Side-chain swaps in a minibinder against a Wzt C-terminal domain

The target is a Wzt C-terminal domain-containing protein from Actinomycetota. Its site consists mainly of β-strands and mixes hydrophobic and charged side chains. All structures and binding effects described here come from computation, not measurement.

Target sequence: MRVEAFIADAVQAVGGKLSALGVGWSTLSAPRFPARHDRVALGVIVRIPPEEARAGHHLSVTLLDPGGSARPLGRRPDGNQLTELDAPFSVPAGDAEATATFALNFDGLVFDAPGSYTFVLAVDGREQVRLPFRVQTPPAPEPAEHRAGGYL

Starting binder, 68 residues: MKTFEEEFEELKKKLEEKFGKEKVKKPAPKGITINVSDLHFVKESEEYDNYYAESNGYIVPVRLKKQQ

Predicted starting complex, target first:
């Protein structure tokens, strides 16, 4: 099977299609840490050839911090943290490739430090896709006459 | 120990008792929207909190793993 996925500002699944806002970013800026971001969204399309179709499948999503540890995707009222989202799906029996689409919106994610974070997507316990992004402090403002350029 | 499929079937049956079978549907081909902040708690198991989402007029089971 194949998984196609992207990060966006918001995604909705309607009529078997994904509608997305703010696709294509790979960096979040935060003035201080811990940083809370209003929404991070994933659009996901799972394509299942007929020979791989089963009575039940599931999508799993984990967010990894720069050290490879799982970040919370949700919290209990008592403050305990929830780290992996699992969503079941099924596909119709048949001779053709089937699709399952997911729009996943995560509100209020907290990032404790700048660095590279990664969404890891798995189907039936097997990793399929990694979606990396960076969280960083904003660069210091430059004087207006020094637009462009240099980084290091 | 229960398999993933057994746990989701139990959750699905509980939701069907509450909302009716016609409301509790699998997402293909219509797709699923899950807003994690809007998930409705159903029950706790040993490793997971079980929820449902409302997506396009349907009830969809979802679970999140407890951090150990």
């Amino acid at each position: 099977m194949r998984v196609e996925a992207f990060i966006a500002d918001a995604v909705q699944a309607v009529g078997g299609k994904l509608s997305a806002l703010g696709v294509g970013w790979s960096t979040l800026s935060a003035p201080r840490f811990p940083a809370r971001h209003d929404r991070v969204a994933l659009g996901v399309i799972v394509r299942i050839p007929p020979e791989e179709a089963r009575a039940g499948h599931h999508l799993s999503v984990t967010l990894l911090d720069p050290g490879g540890s799982a970040r919370p995707l949700g919290r209990r009222p008592d403050g305990n943290q929830l780290t992996e989202l699992d969503a079941p799906f099924s596909v119709p029996a048949g001779d053709a490739e089937a699709t399952a689409t997911f729009a996943l919106n995560f509100d209020g994610l907290v990032f404790d430090a700048p660095g590279s974070y990664t969404f890891v997507l798995a189907v039936d316990g097997r990793e399929q896709v990694r979606l990396p992004f960076r969280v960083q402090t904003p660069p210091a403002p430059e004087p207006a006459e020094h637009r462009a350029g240099g980084y290091l | 120990m229960k398999t993933f499929e057994e746990e989701f079937e139990e959750l699905k049956k509980k939701l069907e008792e509450k909302f009716g079978k016609e409301k509790v549907k699998k997402p293909a081909p219509k797709g699923i929207t899950i807003n994690v902040s809007d998930l409705h708690f159903v029950k706790e198991s040993e490793e997971y909190d079980n929820y449902y989402a409302e997506s396009n007029g349907y009830i969809v089971p979802v679970r999140l793993k407890k951090q150990q």

The binder's first strand pairs with target T101 to N105, its fourth strand runs along target T83 to D86, and its first helix rests against target H58, D86 and P88. Each trial applies swaps to the reference, the best design so far, which is initially the starting binder.

Trial 1 concerns E5D+R63H, and predicted binding worsens. In the fourth strand, H63 keeps the backbone hydrogen bond to target D86 but loses arginine's salt bridge and side-chain packing. In the helix, D5 gives up a marginal contact with target G56. Neither swap can be blamed alone, and both are dropped.

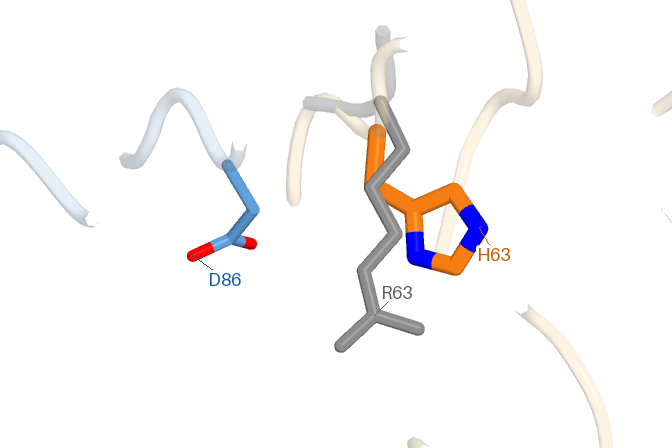
R63H beside target D86, with the old side chain in gray, the new one in orange and the target in blue. Throughout, dashed lines are the polar contacts of just the one model drawn; the text counts only contacts that most of the models share.

Trial 2 evaluates R63P, which is predicted to bind far more weakly than the reference. Proline has no amide hydrogen to donate and probably disrupts strand pairing: only a faint contact with target D86 remains. Binder E44 also loses its salt bridge to target R76, and binder D49 and Y51 lose contact with target L82.

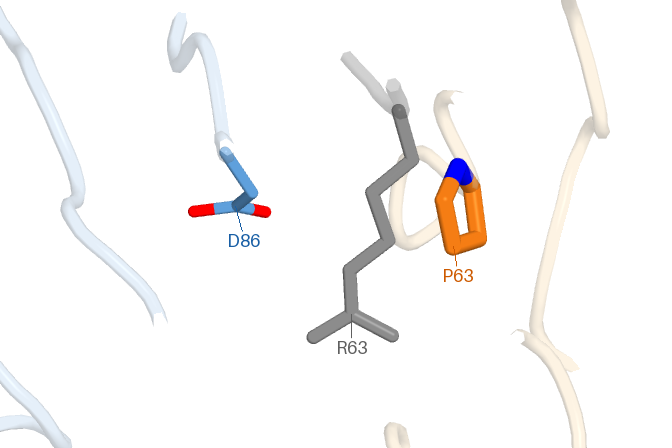
R63P next to target D86.

For R63M in trial 3, the model gives essentially unaltered binding, and the reference stays. Methionine retains only the backbone hydrogen bond to target D86, which suggests that the salt bridge is dispensable.

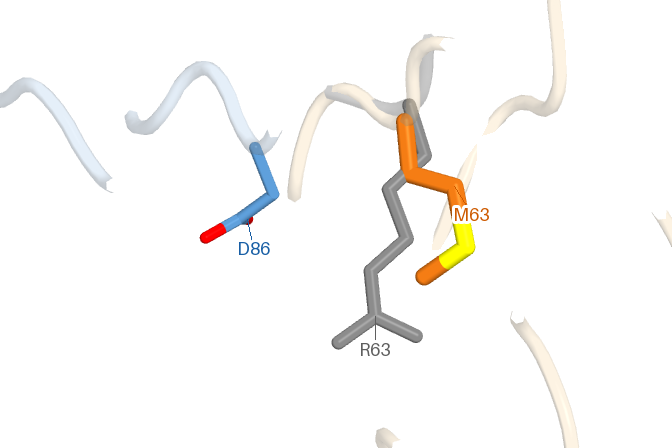
R63M next to target D86.

Carrying F4N+L64V in trial 4, the binder forms a much weaker predicted interaction. In the helix, N4 gains a hydrogen bond to target H58 but no longer lies against target D86. In the fourth strand, the shorter V64 still reaches target L82 but not L85. Lost hydrophobic packing is a plausible cause, although the swaps are not separated, and neither is kept.

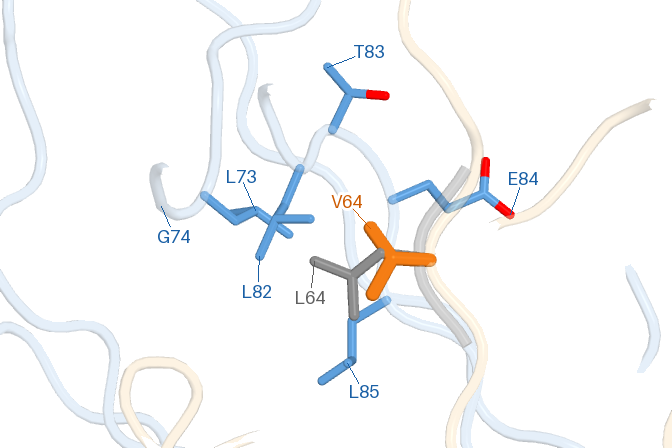
L64V with target L73, G74 and L82 to L85.

The K30E variant of trial 5 engages the target more strongly in the model and becomes the reference. This loop position makes the same backbone hydrogen bond to target G16 with either residue, so the contacts do not explain why reversing the charge helps.

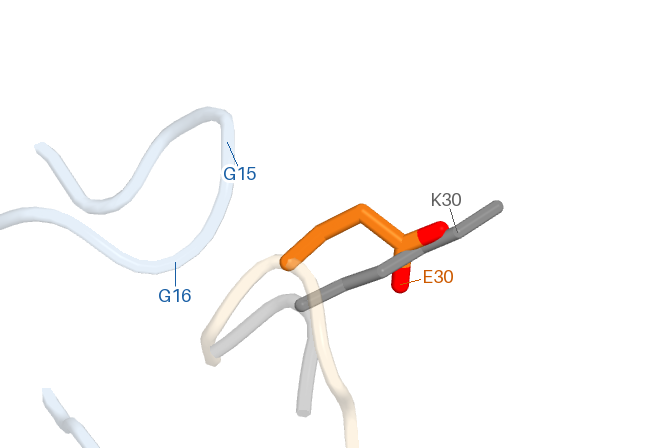
K30E near target G15 and G16.

Trial 6 concerns V62N, and predicted binding worsens sharply. Valine in the fourth strand sits against target L85, a hydrophobic partner ill suited to a polar amide. The variant cannot be placed reliably on the target, so this explanation is tentative. V62 stays.

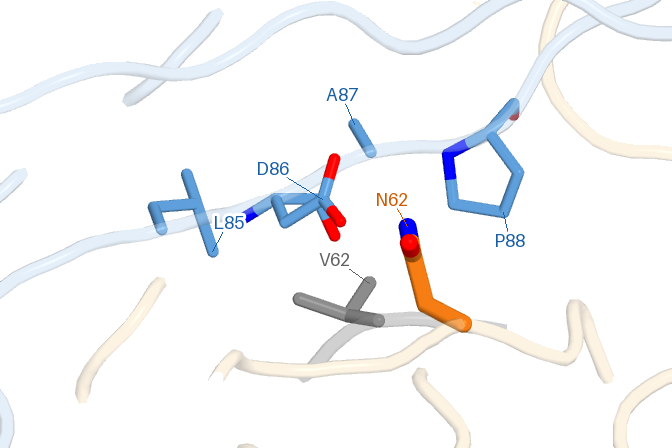
V62N with target L85 to P88.

Trial 7 evaluates F41S+E44Q, both in the second strand, and this binder is expected to bind far more weakly. F41 has no stable target contact, and S41 only grazes target R76. Neutral Q44 forfeits the salt bridge to R76, while binder D49 loses its own and hydrogen-bonds to target N80. The bridge from binder R63 to target D86 also disappears. Lost charge pairing may matter, but so may removing the ring, and both swaps are discarded.

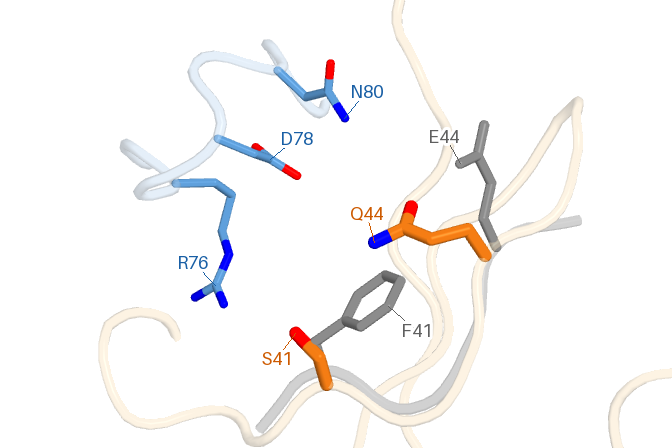
F41S+E44Q near target R76, D78 and N80.

For R63Q in trial 8, the model gives impaired binding, so arginine stays. Like histidine and methionine, glutamine keeps just the backbone hydrogen bond to target D86. The contacts do not show why methionine is tolerated and glutamine is not.

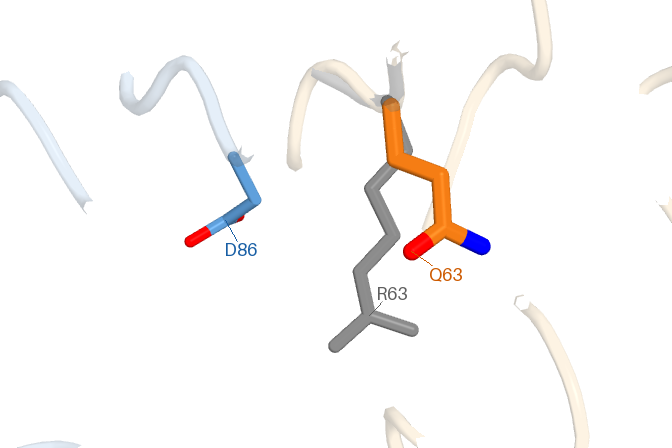
R63Q next to target D86.

Carrying Y48K+N56L in trial 9, the binder makes a far weaker predicted interaction, and the reference is unchanged. In the third strand, K48 loses tyrosine's slight contact with target D86. In a loop, L56 trades a hydrogen bond to the backbone of target A13 for packing against target V14, and binder Q67 separately lets go of target Q81. Leucine cannot satisfy a polar backbone group, which may contribute, though Y48K could too.

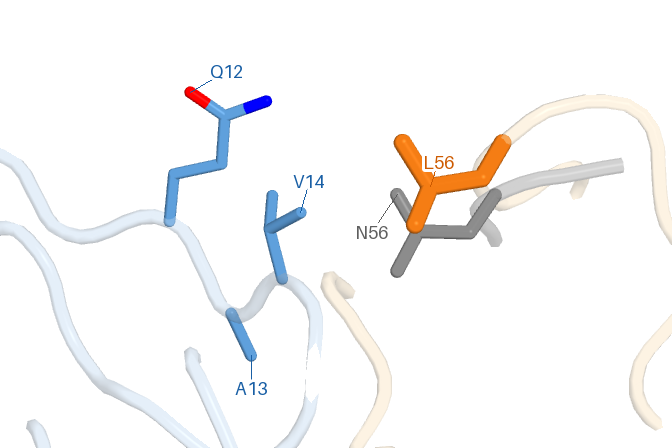
N56L with target Q12, A13 and V14.

The F41Y variant of trial 10 engages the target about as strongly as the reference in the model, and is not adopted. Neither ring contacts the target consistently, so the added hydroxyl apparently has little to offer. Elsewhere, binder K66 gains contact with target L82.

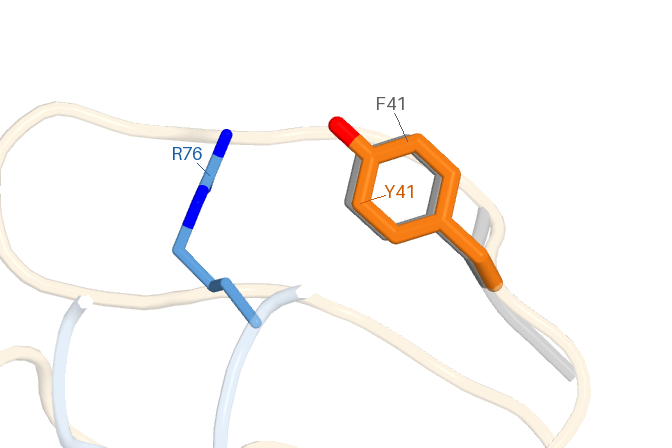
F41Y near target R76.

Trial 11 concerns L64R, and predicted binding falls steeply. Arginine still lies against target L82 and L85, but probably pays for bringing a charge to this hydrophobic patch. Neighbouring binder R63 also loses its salt bridge to target D86. Leucine is retained.

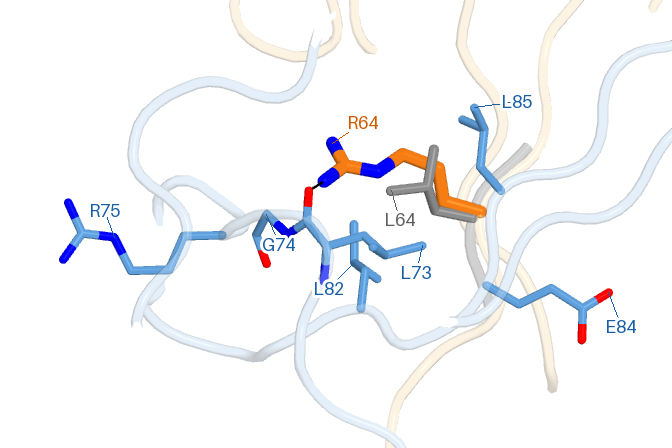
L64R among target L73, G74, R75, L82, E84 and L85.

Trial 12 evaluates P29S+Y51F, which is predicted to bind more strongly and becomes the reference. In the loop, S29 loses proline's backbone hydrogen bond to target G16 and only brushes G16 and T99. In the third strand, F51 stays against target L82 without the hydroxyl. New packing joins binder A28 to target A100, binder F41 to target R76, and binder L64 to target L73. A freer loop or a less polar ring could be responsible, but the trial cannot tell which.

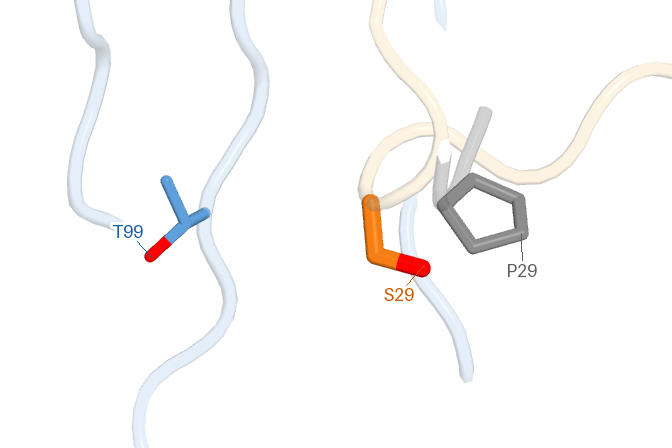
P29S near target T99.

For V36I in trial 13, the model gives much the same binding, so valine stays. Just past the first strand, both residues form a backbone hydrogen bond with target N105 and rest against target F106. The extra carbon seems to fit without benefit.

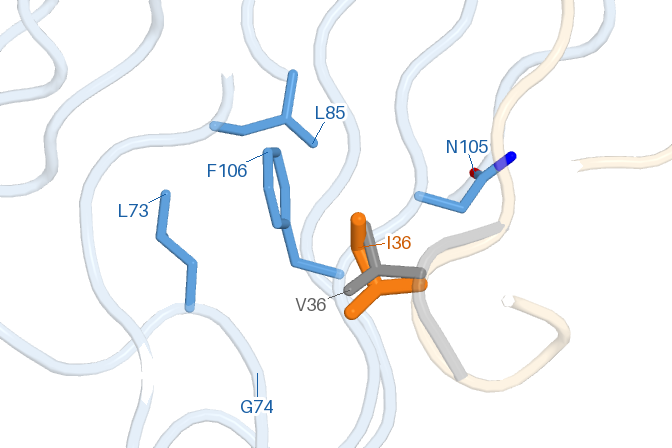
V36I with target L73, G74, L85, N105 and F106.

Carrying L64K in trial 14, the binder has a much weaker predicted interaction, and the swap is dropped. Lysine stays against target L82 and L85 but exchanges packing with target L73 for a hydrogen bond to its backbone. Binder R63 loses its side-chain contacts with target D86, and binder F41 leaves target R76. As with arginine, positive charge appears to suit this patch poorly.

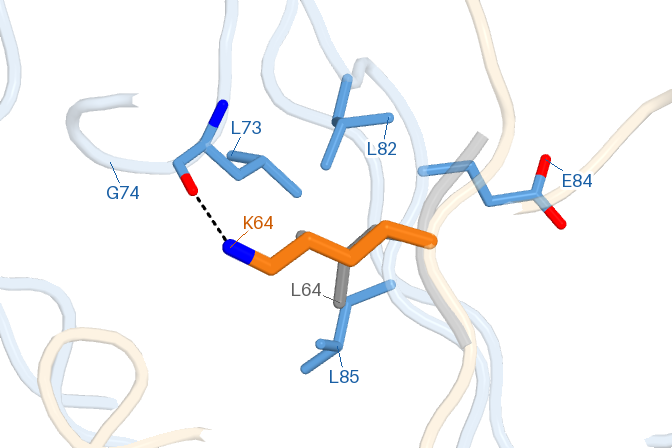
L64K among target L73, G74, L82, E84 and L85.

The G31N variant of trial 15 engages the target less strongly in the model and is not kept. The loop glycine only skims target A13, G16 and T101, whereas asparagine presses against A13 and G16 and hydrogen-bonds to T101 and the G16 backbone. However, binder E30 loses its backbone hydrogen bond to G16, and binder A28 leaves target A100. The added side chain probably displaces the loop, costing more than it gains.

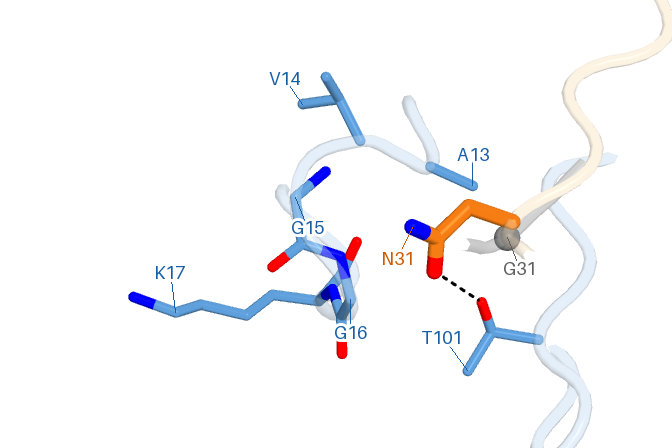
G31N with target A13 to K17 and T101.

Trial 16 concerns F4I: predicted binding improves, and the swap is adopted. Isoleucine keeps the helix's contacts with target H58 and D86 and gives up target P88, while binder F8 gains target A87. A smaller, still hydrophobic side chain may let the helix settle more closely.

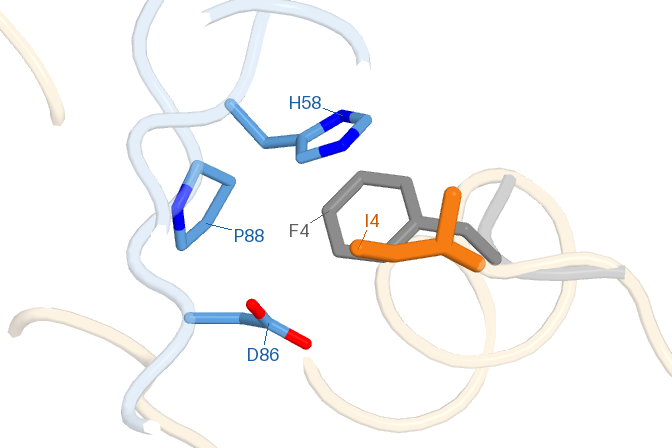
F4I with target H58, D86 and P88.

The best design overall carries F4I+P29S+K30E+Y51F. It is predicted to bind far better than the starting binder, and its interface is modelled with confidence.

Final sequence: MKTIEEEFEELKKKLEEKFGKEKVKKPASEGITINVSDLHFVKESEEYDNFYAESNGYIVPVRLKKQQ

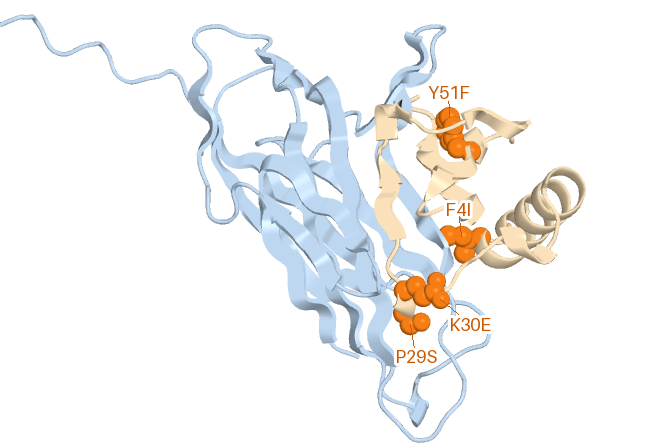
The final complex, with the target in pale blue, the binder in pale orange and side chains that differ from the start as orange spheres.

For this target, the predictions favor backbone pairing along two stretches: binder I32, I34 and V36 with target T101 to N105, and binder R63, K65 and Q67 with target Q81 to D86. They favor hydrophobic side chains alongside, with valine at binder position 62 against target L85, leucine at 64 against target L73, L82 and L85, and valine or isoleucine at 36 against target F106. Isoleucine is preferred to phenylalanine at binder position 4, and glutamate to lysine at 30, while arginine or methionine serves at 63.

With less certainty, since these are never swapped alone, the predictions support binder S29 and F51, the acidic E44 and D49 facing target R76, and N56 reaching the target backbone. They disfavor proline or glutamine at binder position 63, asparagine at 62, positive charge at 64, and asparagine in place of glycine at 31, where new hydrogen bonds come at the expense of neighbouring contacts.